The target is a response regulator transcription factor from Actinomycetes, or possibly just one domain of it. The binder is a nanobody, numbered sequentially along its chain rather than by an antibody scheme.

Target sequence: ATPAGNRARELARLAGQRSPGSTTGGQVELTAREREVARLAAQGLRTRDIAGRLRVSPRTVDTHLAHIYGKLGVSSRVELVRLLSVAP

Starting nanobody: QVQLQESGGGLVQPGGSLRLSCAASGSIANVLRVGWYRQAPGKQREPVAISVLNILENYAEPVKGRFTISRDNAQNKVYLQMNSLKPEDTAVYYCWLQASPTAPPSWGQGTQVTVSS

A model of the two together, with the target as the first chain:
Amino acid sequence: ATPAGNRARELARLAGQRSPGSTTGGQVELTAREREVARLAAQGLRTRDIAGRLRVSPRTVDTHLAHIYGKLGVSSRVELVRLLSVAP
Amino acid sequence: QVQLQESGGGLVQPGGSLRLSCAASGSIANVLRVGWYRQAPGKQREPVAISVLNILENYAEPVKGRFTISRDNAQNKVYLQMNSLKPEDTAVYYCWLQASPTAPPSWGQGTQVTVSS
């Protein structure tokens, strides 16, 4: 890890300490941009189409998708779309 | 653990409308899924309307076009506007929430909706 990554991780740990045993402590926290990317992905738009719609590069969309995947605990676009469907 | 409390159920004639409310004891702004299930007598509990990340709304086929889910994140409330009600909509309606993909869901106690002439 880089020095900046180590400091960021330490600050996050200090700010984010939570009581052990909380049953509702982890909500999914997507940014507004991540929500918009997730919505468009759920509509079936491919990365390039999302990038065009949002006027960003496809790489920027992929970065958002990677963050979304991590936050939601999925590893693929197929899994993301499945997760966003009506449960169960 | 987030607690959920429903209100707004009651008796209504066919064709009528009701608005159900669900008050959450904590923030709903970032929960994965929140919405409404129902259970009619003799049937299994089934989904009615689910808001996913406040970006998608999914509806069961029998209620599409008649029911609308919405929410007020500032007040931590979820609503179900039910229009053009039919006798087959008679059920106990439950507010339901799942904070994350791995979290167990939270359920309200339910509110009775009866559609009868």

The site spans helical target residues, including R35, R39, L72, L83 and L84, and loop residues such as E29, L30 and V86 to P88. Every structure and outcome here comes from computation, not experiment. Each trial mutates the best design so far, called the parent. Residues belong to the binder unless labelled as the target's.

Trial 1. Does N30F with L53R at least equal the parent's predicted binding?

Result: Yes, it roughly matches it. In CDR1, N30 hydrogen-bonds to target R35 and the backbone of target V28, while F30 finds no lasting partner. In CDR2, L53 rests on target V28 and L72, but R53 only grazes the latter. The pose shifts, and new contacts with target L83, S85 and V86 may offset the losses. The parent stays.

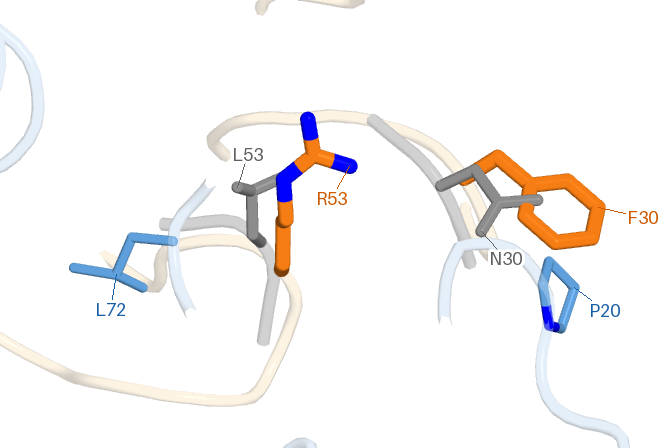
L53R and N30F near target P20 and L72, with the old binder laid onto the new pose; old side chains are gray, new ones orange and target residues blue. Dashes in these pictures mark polar contacts in a single prediction; only those that persist from model to model count as bonds in the text.

Trial 2. How does modelled binding shift, if at all, with R33K and I55W?

Result: It barely shifts. In CDR1, R33 hydrogen-bonds to the backbone of target L83; K33 bonds to that of target S85 and A87 instead. In CDR2, I55 lies against target R35 and R39, and W55 against target L30, R35 and A38. The pose moves and CDR1 loses contacts with target Q27 and V28, apparently an even trade. Neither mutation is kept.

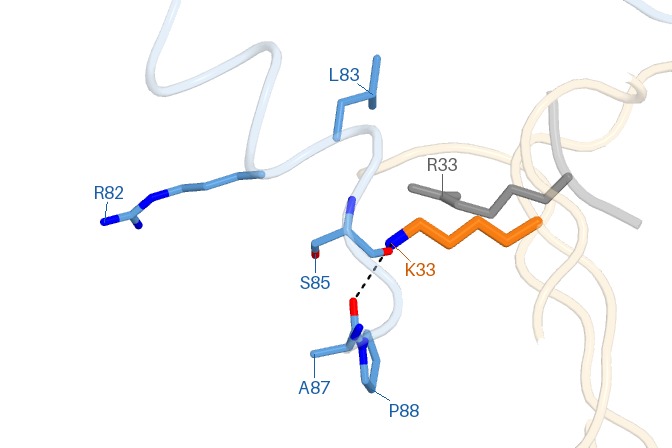
R33K beside target L83, S85 and A87.

Trial 3. Is the effect of L53F, I55L and A99S on predicted affinity positive, negative or null?

Result: Negative. In the parent, L53 and I55 lean on target V28, L72, R35 and R39, while A99 in CDR3 skims target G26 to V28. The variant cannot be placed reliably, so its contacts offer no explanation.

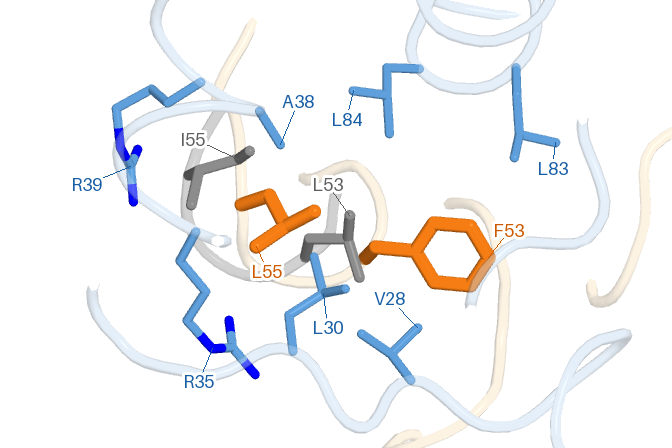
L53F and I55L with target V28, R35 and R39.

Trial 4. Can S27Y meet the bar set by the parent's computed binding?

Result: Yes, it comes out about level. S27 in CDR1 makes a backbone hydrogen bond to target Q27, whereas Y27 hardly reaches that residue. The bond seems dispensable, and the mutation is not kept.

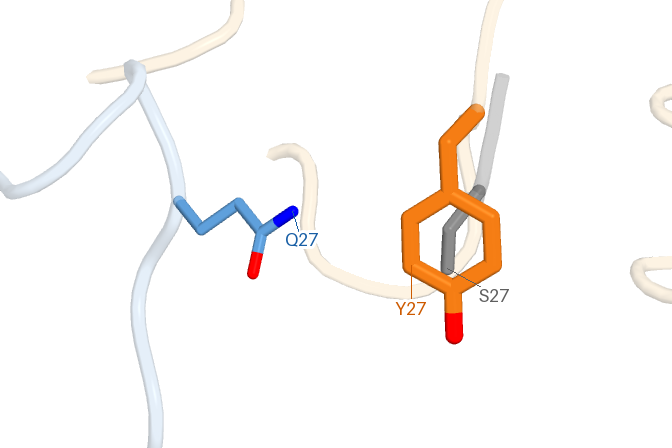
S27Y beside target Q27.

Trial 5. Which way, if any, does A103S move predicted binding?

Result: It doesn't move appreciably. Neither alanine nor serine at this CDR3 position touches the target consistently. Elsewhere, I55 gains contact with target L84 and L53 loses its backbone bond to target R35. The parent stays.

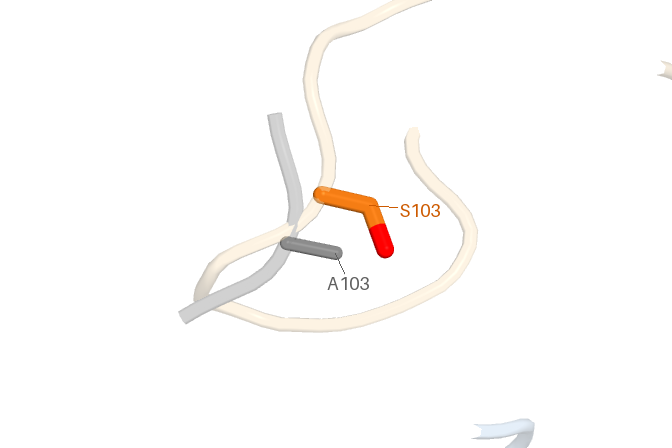
A103S, with no target residue close enough to draw.

Trial 6. Is the effect of I55S on modelled affinity positive, negative or null?

Result: Strongly positive. Where isoleucine lay against target R35 and R39, serine nestles against target L30 and R35 and hydrogen-bonds to the L30 backbone. The pose shifts: CDR1 lets go of contacts with target Q27 and V28, R33 adds bonds to the backbone of target S85 and A87, and I50 meets target L84. The gain may owe as much to this reseating as to serine's own bond. I55S becomes the parent.

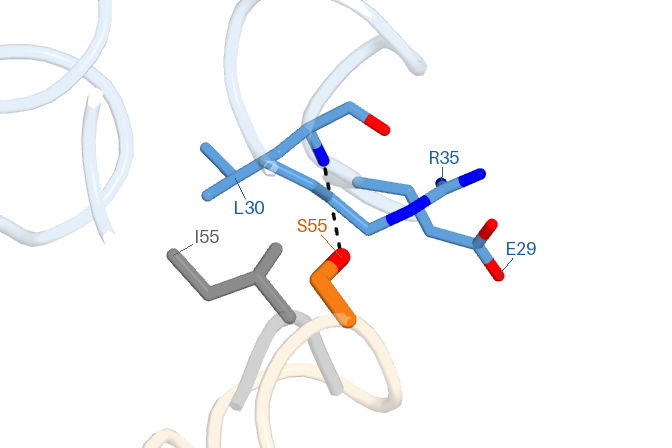
I55S with target E29, L30 and R35, the old binder laid onto the new pose.

Trial 7. Does L53F with S55P hold up against the parent's predicted binding?

Result: No, it falls short. F53 keeps leucine's contact with target L72 but not with target V28. P55 touches target E29 and makes a backbone bond to target R35, but serine's bond to target L30 is gone. L56 also leaves target A38, so CDR2 may sit less snugly.

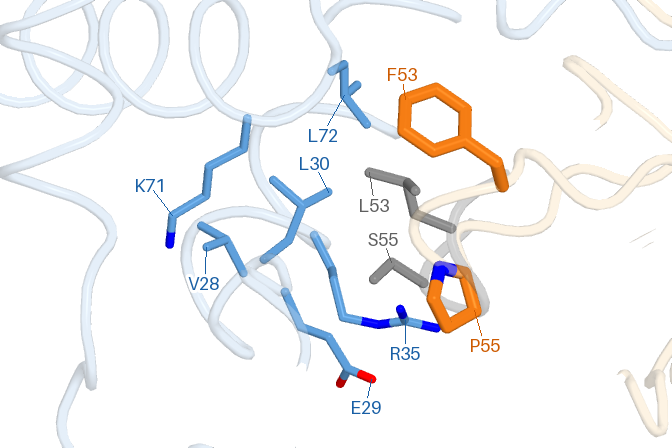
L53F and S55P among target V28, E29, L30, R35 and L72.

Trial 8. How does computed binding respond to V52F?

Result: It shifts sharply downward. V52 in CDR2 only brushes target L72, L83 and L84. Those leucines might seem to welcome a larger hydrophobic group, but the variant has no dependable pose. The ring may simply not fit.

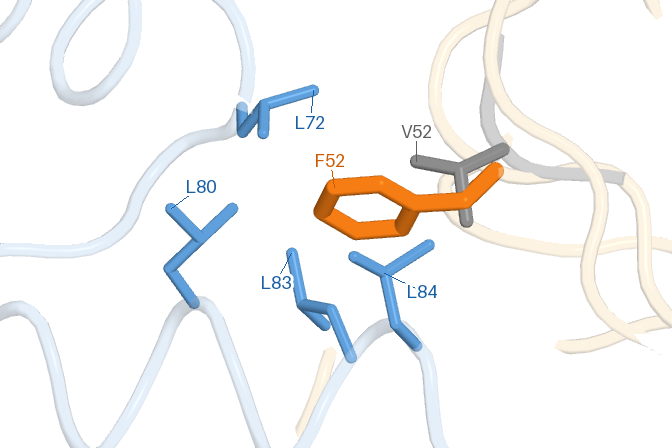
V52F near target L72, L83 and L84, the variant laid onto the parent's pose.

Trial 9. Are L53F and N58I together positive, negative or null for predicted affinity?

Result: Negative. This time F53 keeps target V28 and loses target L72. At CDR2 position 58, isoleucine still touches target V86, but its side chain cannot replace asparagine's hydrogen bond to the backbone of target L84. Either loss could matter, and a new bond from S55 to the backbone of target V28 does not make up the difference.

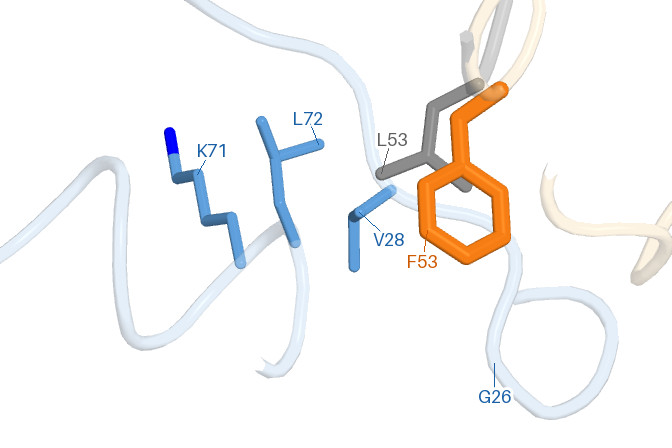
L53F near target V28 and L72.

Trial 10. Does the combination of A29S, L53F and S55L reach the parent's modelled binding?

Result: No, it falls far short. A29 in CDR1 only skirts target Q27, while L53 and S55 contact target V28, L72, L30 and R35. Leucine lacks serine's hydroxyl, but with no credible pose for the variant, the cause remains open.

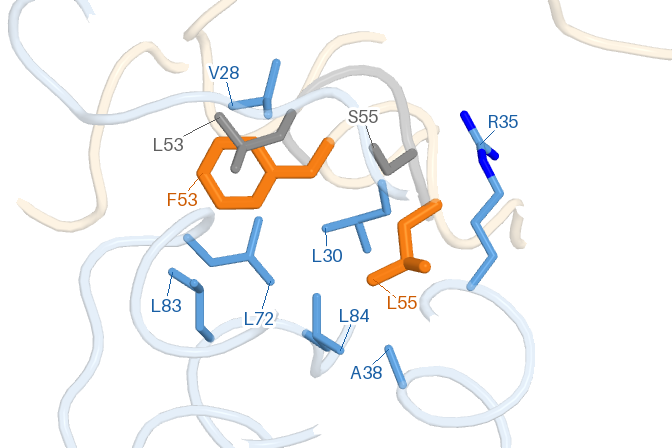
S55L and L53F with target V28, L30, R35 and L72.

Trial 11. Where does S55P alone take predicted binding?

Result: Steeply downward. Proline still touches target R35 but loses both the packing and the hydrogen bond with target L30. Its ring also constrains the backbone, which may suit this loop poorly. The drop was smaller alongside L53F in trial 7, hinting that these positions influence each other.

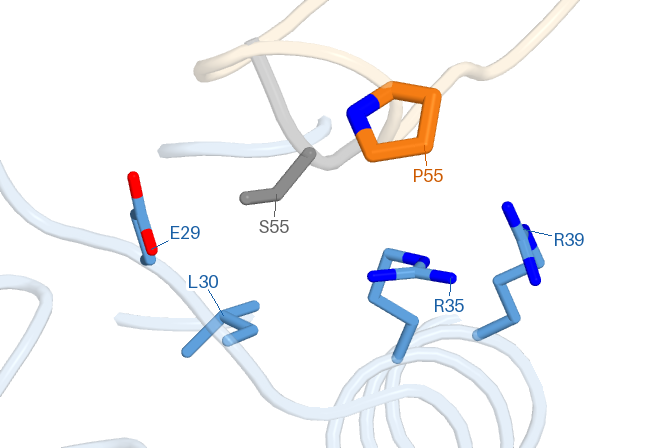
S55P beside target L30 and R35.

Trial 12. Is the computed effect of L56V on affinity positive, negative or null?

Result: Strongly negative. L56 in CDR2 sits among target L30, R35, A38, R39 and L84. The shorter valine reaches only target R35 and L84, and P105 in CDR3 loses target P88. Leucine's length probably matters for filling this space.

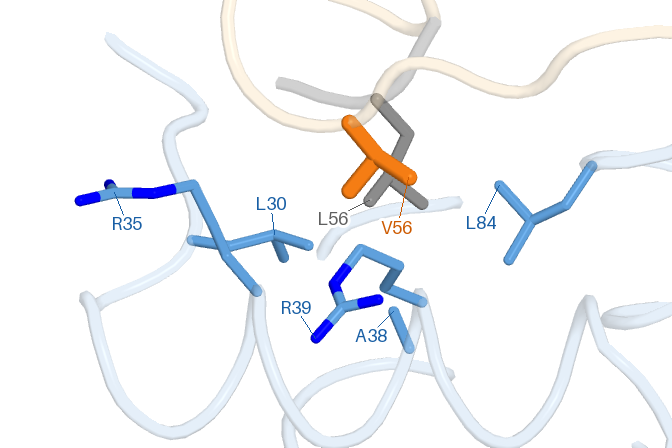
L56V among target L30, R35, A38, R39 and L84.

Trial 13. Do N30Q, L53Y and W96Y together clear the parent's bar for predicted binding?

Result: No, they fall short. Q30 stays at the fringe, as N30 did, and Y53 retains target V28 and L72. In CDR3, Y96 keeps tryptophan's contact with target P88 and adds a bond to the backbone of target V86. However, S55 loses its bond to target L30, which may outweigh that addition.

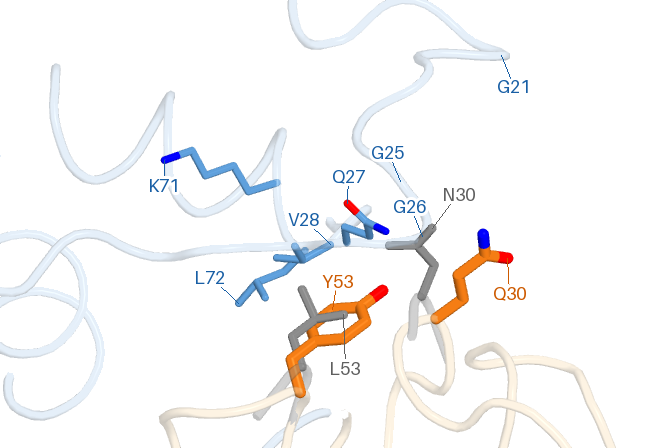
L53Y and N30Q near target G26, V28 and L72.

Trial 14. How does modelled binding change with R33H and L56I?

Result: It shifts downward. R33 bonds to the backbone of target L83, S85 and A87, but the shorter histidine reaches only L83. I56 holds target R39 and L84 while losing target L30, R35 and A38. The pose moves, restoring CDR1 contacts with target Q27 and V28 and breaking the bond from S55 to target L30. Both mutations plausibly cost reach.

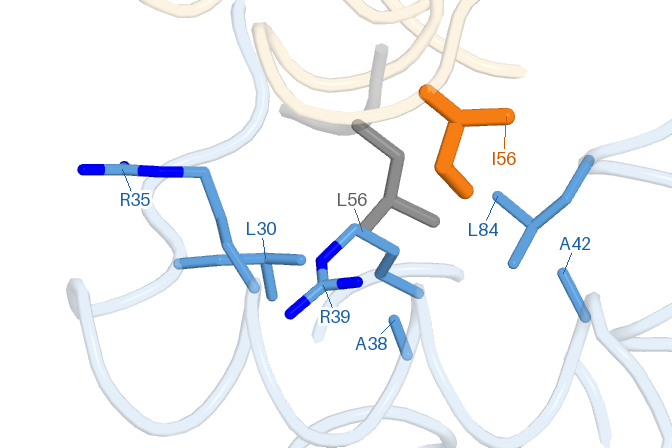
L56I with target L30, R35, A38, R39 and L84.

Trial 15. Is L32Y positive, negative or null for predicted affinity?

Result: Negative. L32 in CDR1 bridges target L72 and L83. Tyrosine keeps only the latter, and L53 slips off target V28. A compact aliphatic side chain seems to suit this leucine pair better than a polar-tipped ring.

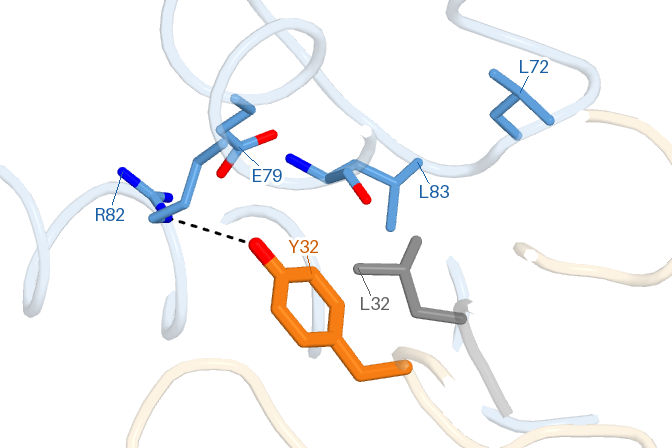
L32Y beside target L72 and L83.

Trial 16. Is S55V at least as good as the parent in computed binding?

Result: No, it falls well short. Valine has no hydroxyl for serine's bond to the backbone of target L30, and it adds a branch beside the main chain. Either could upset this pose, but the variant yields no trustworthy placement to check.

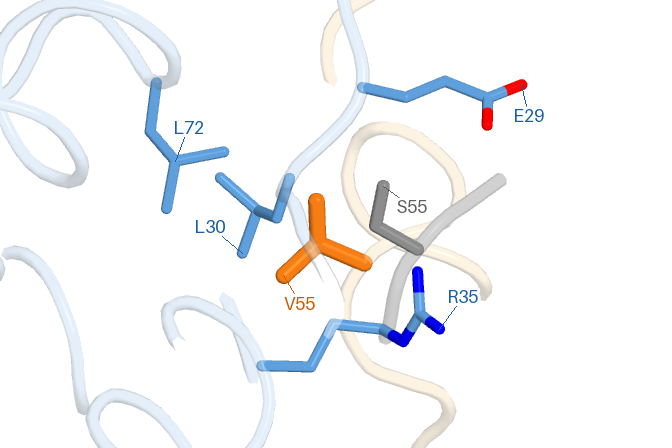
S55V near target L30 and R35, the variant laid onto the parent's pose.

Trial 17. What shift in predicted binding, if any, comes with I50M and N54F?

Result: It shifts upward. Both sit in CDR2. I50 touches target L84 and V86, and the longer, flexible methionine extends this to target S85 and A87. N54 hardly meets target E29, whereas F54 lies against target Q27 and E29. R33 trades its bonds to target S85 and A87 for one to the V86 backbone, and framework Y37 bonds to the backbone of target P88. Broader packing at either position could explain the gain, and both mutations enter the parent.

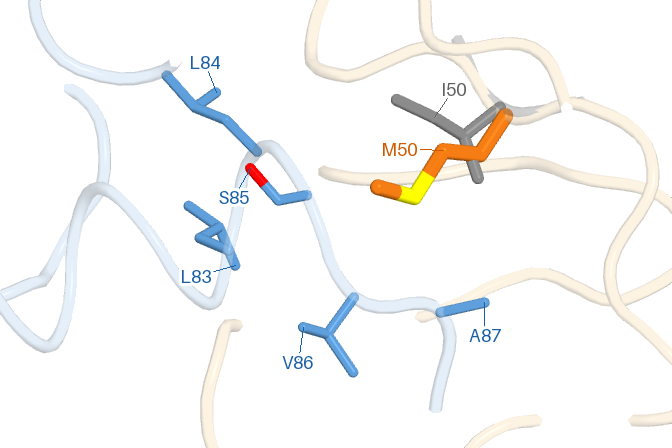
I50M along target L84 to A87, the old binder laid onto the new pose.

Trial 18. Is the joint effect of L53K, F54R and S55I on modelled affinity positive, negative or null?

Result: Positive. In the parent, L53 and F54 pack against target E29, and S55 now hydrogen-bonds to it. After mutation the pose shifts, and K53 and R54 both form salt bridges with that glutamate, though R54 lies near the like-charged target R35. K53 leaves target L72 and bonds to the backbone of target G26. I55 settles among target L30, L72 and L84, keeping the backbone bond to target R39.

Isoleucine fared much worse than serine in the starting design, so its value seems to depend on its neighbours. Here the basic residues may satisfy the charge while it covers the leucines. All three mutations are kept, and none can be credited alone.

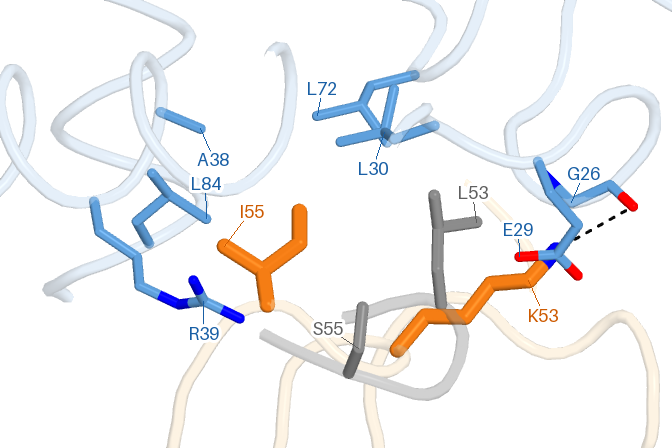
S55I and L53K with target G26, E29, L30, L72 and L84.

Trial 19. Does K53L with T102D measure up to the parent's predicted binding?

Result: No, it falls far short. Leucine returns to target V28 and L72, giving up the salt bridge to target E29 and the bond to target G26. Position 102 in CDR3 makes no stable contact as either residue. The pose shifts, CDR1 regains target Q27 and V28, and Y37 loses target A87 and P88. Losing the lysine is the likelier cause, though the added negative charge may contribute.

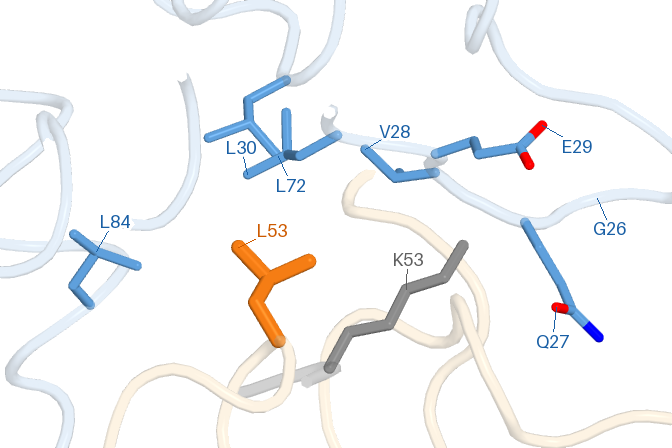
K53L near target G26, V28, E29 and L72.

The best design is the one from trial 18, predicted to bind far better than the start and with a confidently modelled interface. Its net mutations are I50M, L53K and N54R, since position 55 has returned to isoleucine.

Final nanobody: QVQLQESGGGLVQPGGSLRLSCAASGSIANVLRVGWYRQAPGKQREPVAMSVKRILENYAEPVKGRFTISRDNAQNKVYLQMNSLKPEDTAVYYCWLQASPTAPPSWGQGTQVTVSS

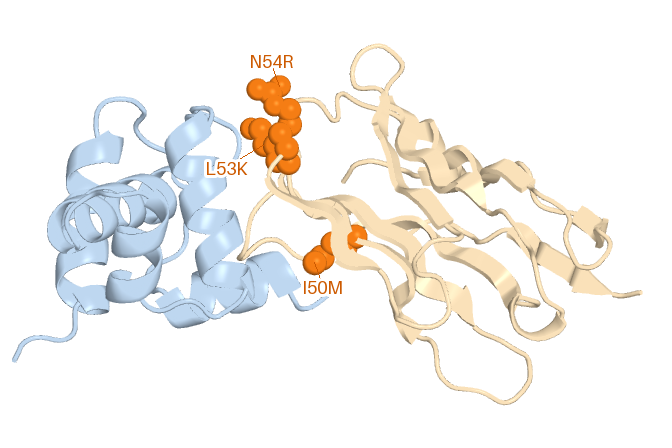
The final complex, with the target pale blue, the binder pale orange and side chains that differ from the start as orange spheres.

For this target, the predictions favor an interface led by CDR2. Basic side chains at 53 and 54 pair with target E29, while L32, V52, I55, L56 and P101 cover the patch formed by target L30, L72, L83 and L84. Position 55 depends on context: serine is favored with the original neighbours, and isoleucine works beside K53 and R54.

Along target L83 to P88, the predictions favor backbone hydrogen bonds from R33, Y37 and N58, with packing from M50, W96 and P105. CDR1 contacts with target Q27 and V28 appear expendable.

They argue against aromatic rings at 32 and 52, beta-branched replacements for L56, and proline or valine in place of S55. Aromatics at 53 never feature in an improvement, though they are tried only alongside other mutations.